# Tuning an antibody Fv against a single-stranded DNA-binding protein

The site on this Erysipelotrichaceae single-stranded DNA-binding protein posed a problem of mixed chemistry. Its strands and loops placed acids and lysines beside hydrophobic side chains, so a binder had to cover nonpolar surface without burying unpaired charges.

Target: MNLVVLMGTLKVKPVLKESTQGNYYAEAKLEIERVGCESIKDEITITILNELAKEFVKEARENQMVAVKGMIHSDDGDYELIANKISFLS

Starting Fv: VH: EVQLVQSGAEVKKPGASVKVSCKASGYTLDDPRLYWVRQAPGQGLEWIGEIWIIVSLINFNEKFKSRATLTVDTSTSTAYLELSSLRSEDTAVYYCARISSRHYWGQGTLVTVSS VL: DIQMTQSPSSLSASVGDRVTITCKASQNIYSELAWFQQKPGKAPKGLIRSAKSLVSGVPSRFSGSGSGTDFTLTISSLQPEDFATYYCQQEYALPYTFGQGTKVEIK

Predicted starting complex, target first:
């Protein structure tokens, strides 16, 4: 099972991007307060694809809190999170 | 140790095509996101485009969209930039770069277009 | 396209000097800016990501600041190996444009 759930704050208004093949996507950075040490903030980049990206970018605002469900992929010790569901919490 | 090694310098005539290779070593190429950037002699950097395999995305600076092709051969860990209909203003050093928590750059490939 | 304008175009400084390079975006790019160093005949090297995050292995004398449209790269105590051209790049919107570069020369 490959499932990730995050809740955090958008620090950057996302931009809808269109690939050369005509597919839509967006990238967002979530700021997440570290449990047990709320003065420390982690920044997690998420990737949103296709219709979800269009809906996300249309509604998203800077400093908005969101919940994300998705999957994570490894790449040479790095990780990329692909969102499959996003809920606006504010 | 991760390295990006590019193909050697090329001399081309206007109207020809060039294919620059960028071979990755020291890692498994599972989800490459690679930039291509060029630099004309004495000039600054210009972003050409990117290829992002795991999400099947290829993007170009609109300036190059009609003439450029980006591919990756994962079996050889090699990325390619092909640029067609070359002009003298395409004379530049072409770089590949890997986008990750650390940035890796190829050594550059000089492409000279002269008549 | 988002235009990135660096200033100055070039500067001369002595070893030990504090050097400041600025980069201005033609629109709000939030913190989506990177800084690169390029020495003659060499590929660029990443210095700063996300406006202020130091790339692994980069000396702590390099720092980045700013958000929105105005960004700064600072070298707190210039070293002989810092002679290079520096570029900013926005990574907010396609195409990911670079500034025109700032050449730092050692007196």
């Amino acid at each position: 099972m490959n499932l990730v759930v995050l809740m955090g704050t958008l620090k950057v208004k996302p931009v809808l991007k269109e690939s050369t093949q005509g597919n839509y996507y967006a990238e967002a950075k979530l700021e997440i307060e570290r449990v047990g040490c709320e003065s420390i903030k982690d920044e997690i980049t998420i990737t949103i694809l296709n219709e979800l990206a269009k809906e996300f970018v249309k509604e998203a605002r800077e400093n908005q809190m969101v919940a994300v469900k998705g999957m994570i992929h490894s790449d040479d010790g790095d990780y990329e999170l692909i969102a499959n569901k996003i809920s606006f919490l504010s | 140790e991760v390295q990006l090694v590019q193909s050697g310098a090329e001399v081309k005539k206007p109207g020809a095509s060039v294919k620059v290779s960028c071979k990755a070593s020291g890692y498994t190429l599972d989800d490459p996101r690679l930039y291509w950037v060029r630099q004309a002699p004495g000039q600054g950097l210009e972003w050409i485009g990117e290829i992002w395999i795991i999400v099947s995305l290829i993007n170009f600076n609109e300036k190059f969209k009609s003439r450029a092709t980006l591919t990756v051969d994962t079996s050889t860990s090699t990325a390619y930039l092909e640029l067609s209909s070359l002009r003298s203003e395409d004379t530049a050093v072409y770089y590949c770069a890997r986008i990750s928590s650390r940035h890796y750059w190829g050594q550059g490939t000089l492409v000279t277009v002269s008549s | 396209d988002i235009q990135m304008t660096q200033s100055p175009s070039s500067l001369s400084a002595s070893v030990g000097d504090r050097v400041t390079i600025t980069c201005k975006a033609s629109q709000n790019i939030y913190s989506e800016l990177a800084w690169f160093q390029q020495k003659p005949g060499k590929a660029p090297k990443g210095l700063i990501r996300s406006a202020k995050s130091l790339v692994s292995g980069v000396p702590s004398r390099f720092s980045g600041s700013g958000s929105g449209t105005d960004f700064t790269l600072t070298i707190s105590s210039l070293q002989p190996e810092d002679f290079a051209t520096y570029y900013c790049q926005q990574e907010y919107a396609l195409p990911y444009t670079f500034g025109q570069g700032t050449k730092v020369e050692i007196k």

All structures and binding changes came from a model's predictions for each variant, and none was measured. Numbering is sequential along each chain. Binder residues carry VH or VL, and unprefixed residues belong to the target.

## 1. VH D31N, VH R33E

The VH D31N/R33E mutant's predicted engagement with the target faded, so the starting Fv remained the current lead. VH D31 had sat near like charges on D75 and E80, while VH R33 had salt-bridged E27. The mutant could not be placed reliably, but reversing the charge opposite E27 may have outweighed any relief from repulsion.

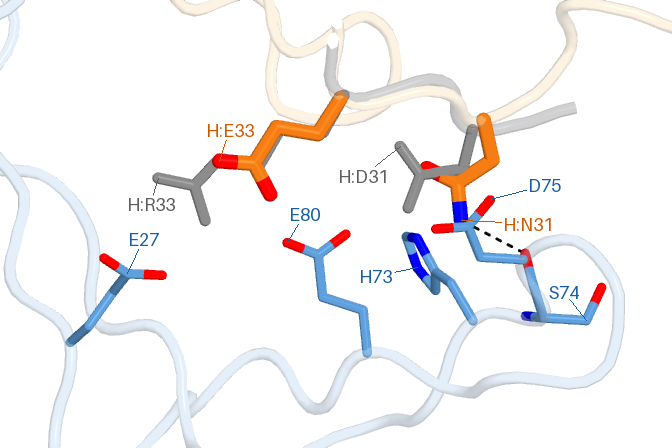
VH D31N and R33E near E27, D75 and E80, with old side chains gray, new ones orange and target residues blue. Throughout, dashed lines are the polar contacts of just the one model drawn; the text goes by what most predictions agree on, which may be fewer bonds.

## 2. VL S50E, VL Y92W

VL S50E with Y92W seemed to leave predicted affinity intact, and neither was kept. VL E50 turned a hydrogen bond to K29 into a salt bridge. VL W92 retained V15 and made a backbone hydrogen bond to K17, but lost V12 and the bond to the K13 backbone. Gains and losses perhaps cancelled.

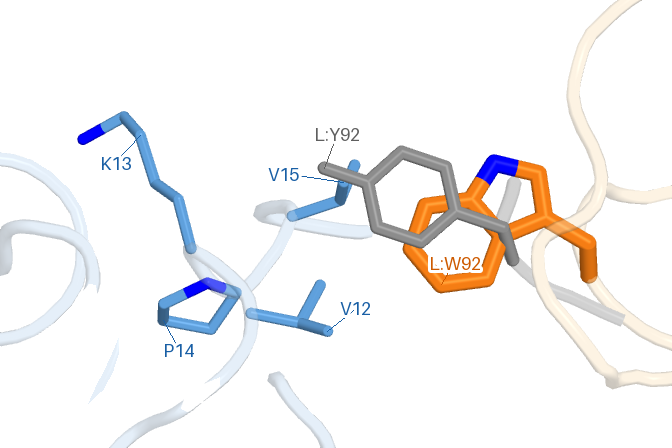
VL Y92W beside V12, K13 and V15.

## 3. VH I58Q, VH N59W

The VH I58Q/N59W mutant was predicted to bind less strongly than the current lead and was dropped. VH I58 had held T20 and Q21 through backbone hydrogen bonds, and VH N59 had hydrogen-bonded to Y25. No dependable pose emerged, so crowding by tryptophan remained a guess.

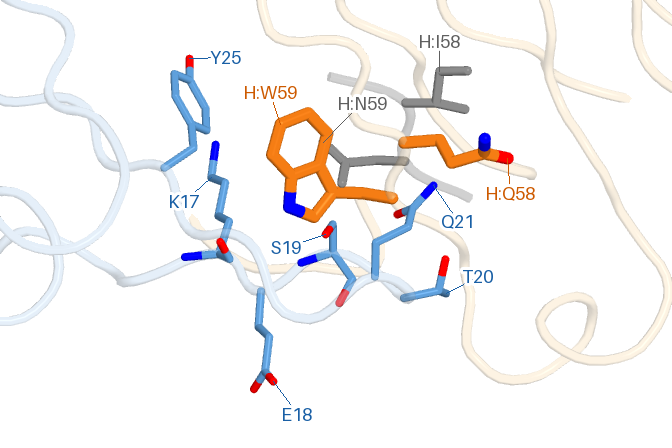
VH I58Q and N59W near S19, T20, Q21 and Y25.

## 4. VH R33G, VH L57I

Quick pass on VH R33G with L57I: the pair seemed to hurt predicted binding badly and was discarded. Glycine could not salt-bridge E27, and isoleucine reshaped a side chain that had rested on S19 and Y25. The mutant's placement was uncertain, and neither mutation could be blamed alone.

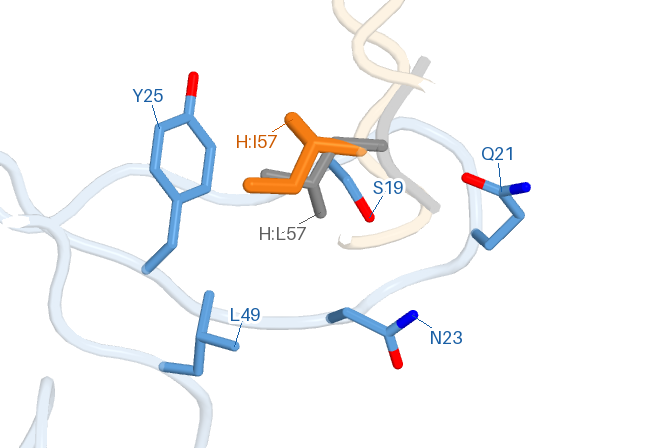
VH L57I beside S19 and Y25.

## 5. VH S100G

The VH S100G mutant's modelled engagement intensified, making it the current lead. Both serine and glycine only grazed D78. Nearby, however, VH R102 gained a salt bridge and hydrogen bond to D76, and VH R98 bonded to the D75 backbone. Glycine's flexibility may have let CDR-H3 settle against these acids.

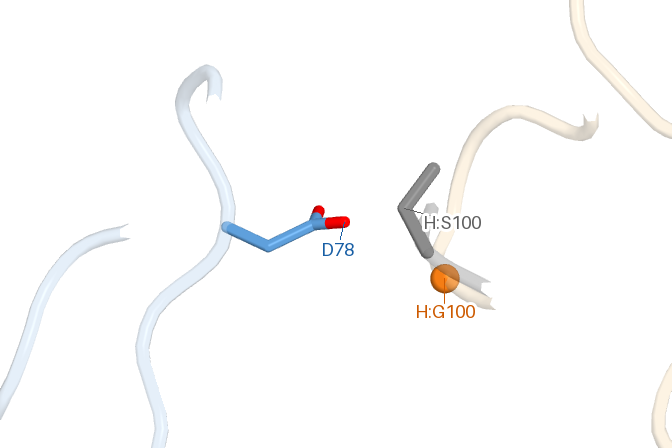
VH S100G beside D78.

## 6. VH P32A, VH I54F

VH P32A with I54F seemed to enhance predicted affinity, and both joined the current lead. VH A32, like the proline, hardly reached D75. In CDR-H2, VH F54 kept H73 and added I82. The larger ring plausibly covered more nonpolar surface, though removing proline could also have helped.

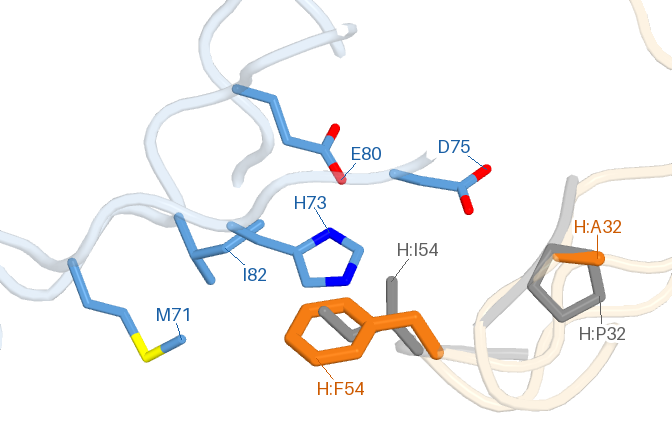
VH P32A and I54F near H73, D75 and I82.

## 7. VH R102H, VL Y96H

The mutant with VH R102H and VL Y96H was expected to bind about as strongly as the current lead, which stayed. VH H102 lost the D76 salt bridge but still bonded to its backbone, and VL H96 lost the hydrogen bond to K17. Both lost contacts therefore looked dispensable.

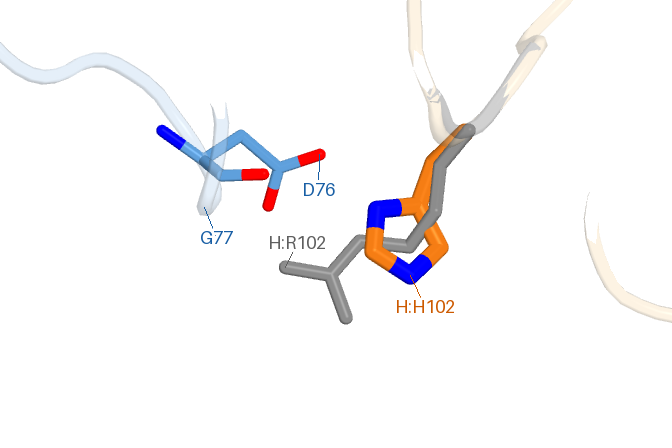
VH R102H beside D76 and G77.

## 8. VH Y27E, VL Y30K

Quick pass on VH Y27E with VL Y30K: predicted binding fell sharply, and both were dropped. VH Y27 had lain against D75 and D76, hydrogen-bonding to the former, whereas glutamate brought like charge near D76. VL Y30 had covered V12, K13 and E62, but lysine kept only V12. Repulsion and lost aromatic packing were both plausible causes.

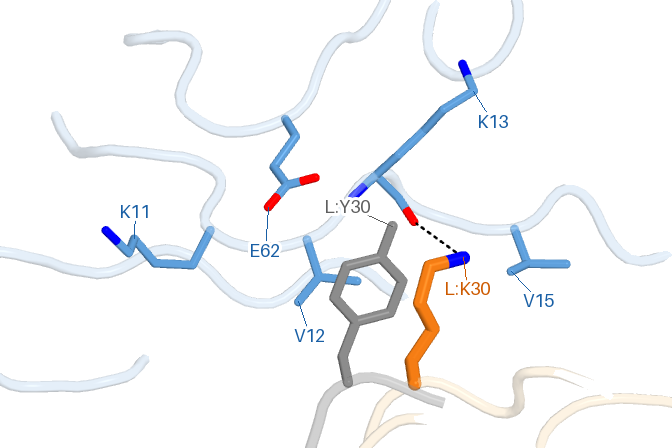
VL Y30K near V12, K13 and E62.

## 9. VH S101R, VL E32Q

With VH S101R and VL E32Q, computed engagement remained steady, and the current lead stood. VH R101 kept its backbone bond to D78 but traded the serine's side-chain bond for one to the G77 backbone. VL Q32 gave up the K29 salt bridge, a loss apparently minor or offset.

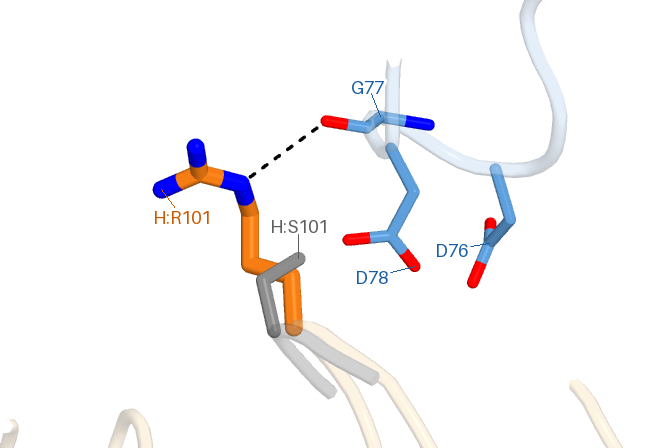
VH S101R beside D76, G77 and D78.

## 10. VH Y27K, VH N59Y

VH Y27K with N59Y seemed to diminish predicted affinity greatly and was set aside. VH K27 salt-bridged D76 but lost D75. VH Y59 spread across K17, E18, S19 and Y25 without the old hydrogen bond to Y25, while VH I58 and VH F60 each lost a backbone bond to T20. Complementary charge and broader packing apparently could not repay those losses.

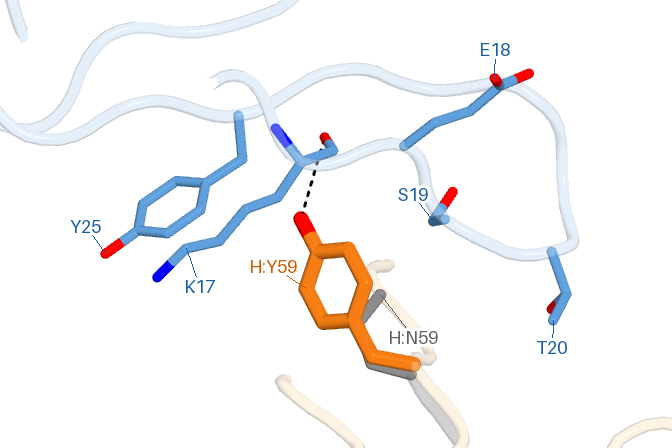
VH N59Y near K17, E18, S19, T20 and Y25.

## 11. VH L57R

The VH L57R mutant was modelled to bind about as well as the current lead and was not adopted. Arginine preserved packing on S19 and Y25, reached N23, and hydrogen-bonded to N50 and the Y24 backbone. Neighbouring backbone bonds to T20 and Q21 disappeared, perhaps cancelling the gain.

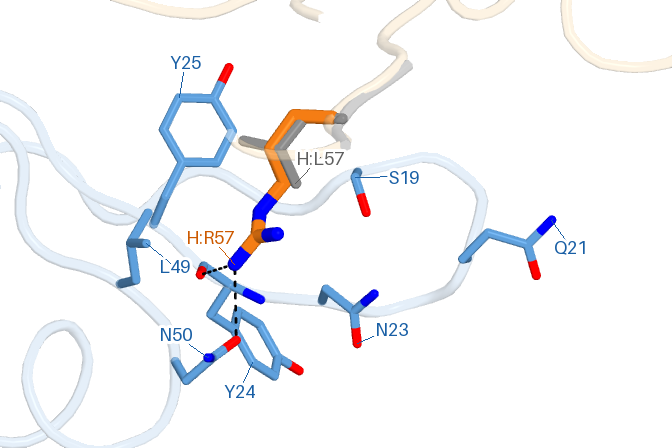
VH L57R near S19, N23, Y24, Y25 and N50.

## 12. VL Y92M

Quick pass on VL Y92M: it seemed to hurt predicted binding severely, so tyrosine stayed. Methionine retained V15 but lost V12 and the hydrogen bonds to K13 and K17. VL Y30 also lost K13 and E62, suggesting that VL Y92 both gripped this target loop and supported the packing around it.

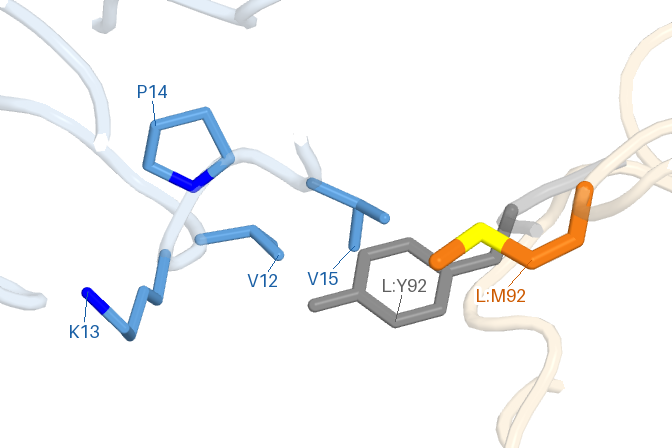
VL Y92M beside V12, K13 and V15.

## 13. VL R49V

The VL R49V mutant's predicted engagement held level, and the mutation was not retained. Neither side chain at this framework position made a lasting target contact, which probably explained the indifference.

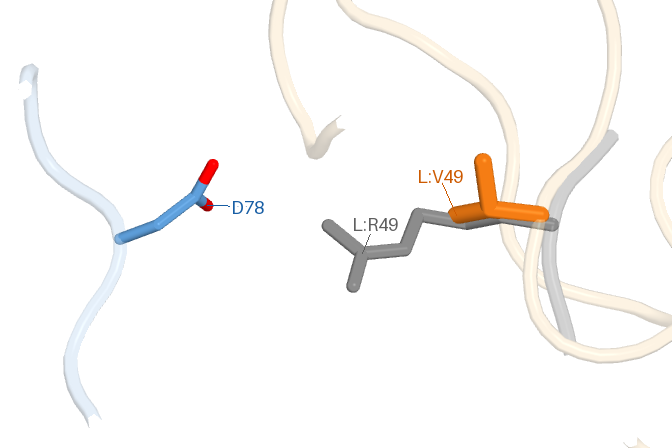
VL R49V shown with D78.

## 14. VH V55L, VH S56N

VH V55L with S56N seemed to raise computed affinity, and both entered the current lead. VH L55 kept L49 and also reached I82, while VH N56 preserved the backbone bond to Q21. Leucine's longer hydrophobic reach was a plausible cause, although neither mutation was tested alone.

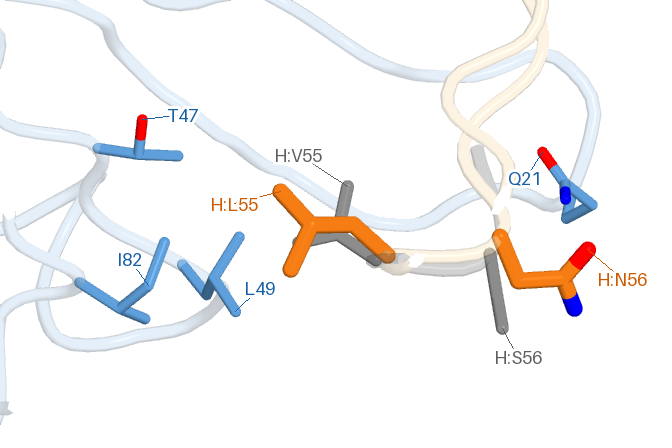
VH V55L and S56N near Q21, L49 and I82.

## 15. VH W52Y, VH F54V

The VH W52Y/F54V mutant was predicted to bind more weakly than the current lead and was rejected. VH W52 had covered Y25, E27 and T47, whereas tyrosine shifted to H73 and E80, hydrogen-bonding to both. VH V54 kept H73 but lost the phenylalanine's contact with M71. New polar bonds apparently did not replace broad packing across the strands.

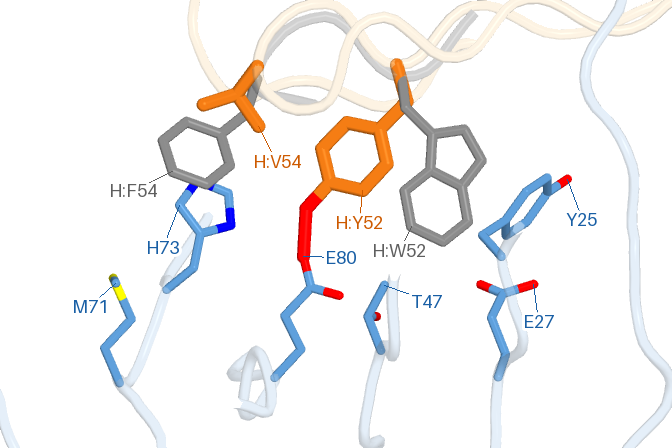
VH W52Y and F54V near Y25, E27, T47, M71, H73 and E80.

## 16. VH Y104R, VL E91W

Quick pass on VH Y104R with VL E91W: predicted binding seemed unchanged, and neither was kept. VH R104 replaced packing and a hydrogen bond at D76 with a salt bridge, possibly an even trade. VL W91, like the glutamate, only brushed K17.

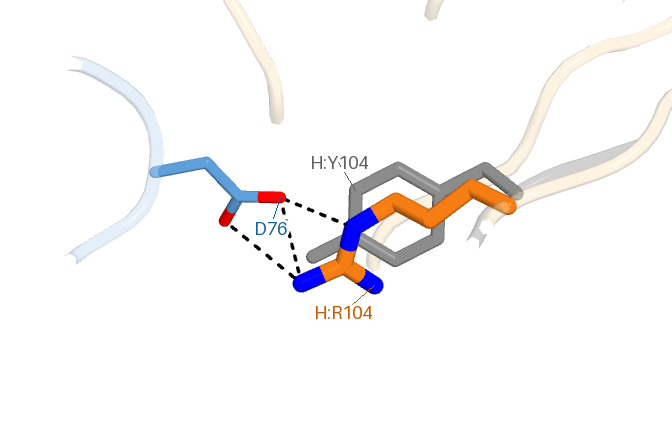
VH Y104R beside D76.

## The final design

The best design was mutant 14, carrying VH P32A, I54F, V55L, S56N and S100G with VL unchanged. Its interface was modelled with confidence, and its predicted binding was far better than the starting Fv's.

Final Fv: VH: EVQLVQSGAEVKKPGASVKVSCKASGYTLDDARLYWVRQAPGQGLEWIGEIWIFLNLINFNEKFKSRATLTVDTSTSTAYLELSSLRSEDTAVYYCARIGSRHYWGQGTLVTVSS VL: DIQMTQSPSSLSASVGDRVTITCKASQNIYSELAWFQQKPGKAPKGLIRSAKSLVSGVPSRFSGSGSGTDFTLTISSLQPEDFATYYCQQEYALPYTFGQGTKVEIK

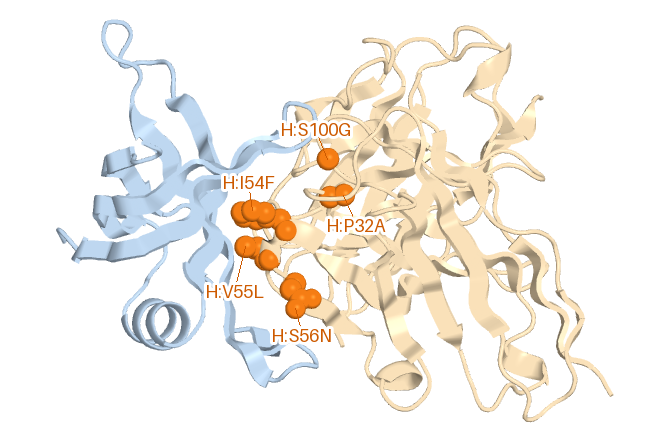
The final complex, with the target pale blue, the binder pale orange and the mutated side chains as orange spheres.

## What this target wants

On the strands, the predictions favored large nonpolar side chains from CDR-H2: VH W52 over Y25, E27 and T47, VH F54 on M71 and H73, and VH L55 on L49 and I82. They also favored keeping VH R33 opposite E27, and a compact, polar VH N59 beside the backbone bonds from VH I58 to T20 and Q21. These preferences all came from paired mutations.

At the acidic D75, D76 and D78, the favored arrangement had a flexible VH G100, a positive VH R98 (never varied) and an aromatic VH Y27. Around V12, it had tyrosines at VL 30 and VL 92, though tryptophan at VL 92 was tolerated alongside VL S50E.

The predictions argued against nonaromatic replacements for those three tyrosines, most directly at VL 92. They also disfavored mutants that removed VH R33, enlarged VH 59, or shrank VH 52 and VH 54 together. An extra salt bridge or hydrogen bond was no guarantee of a predicted gain when existing contacts were lost with it.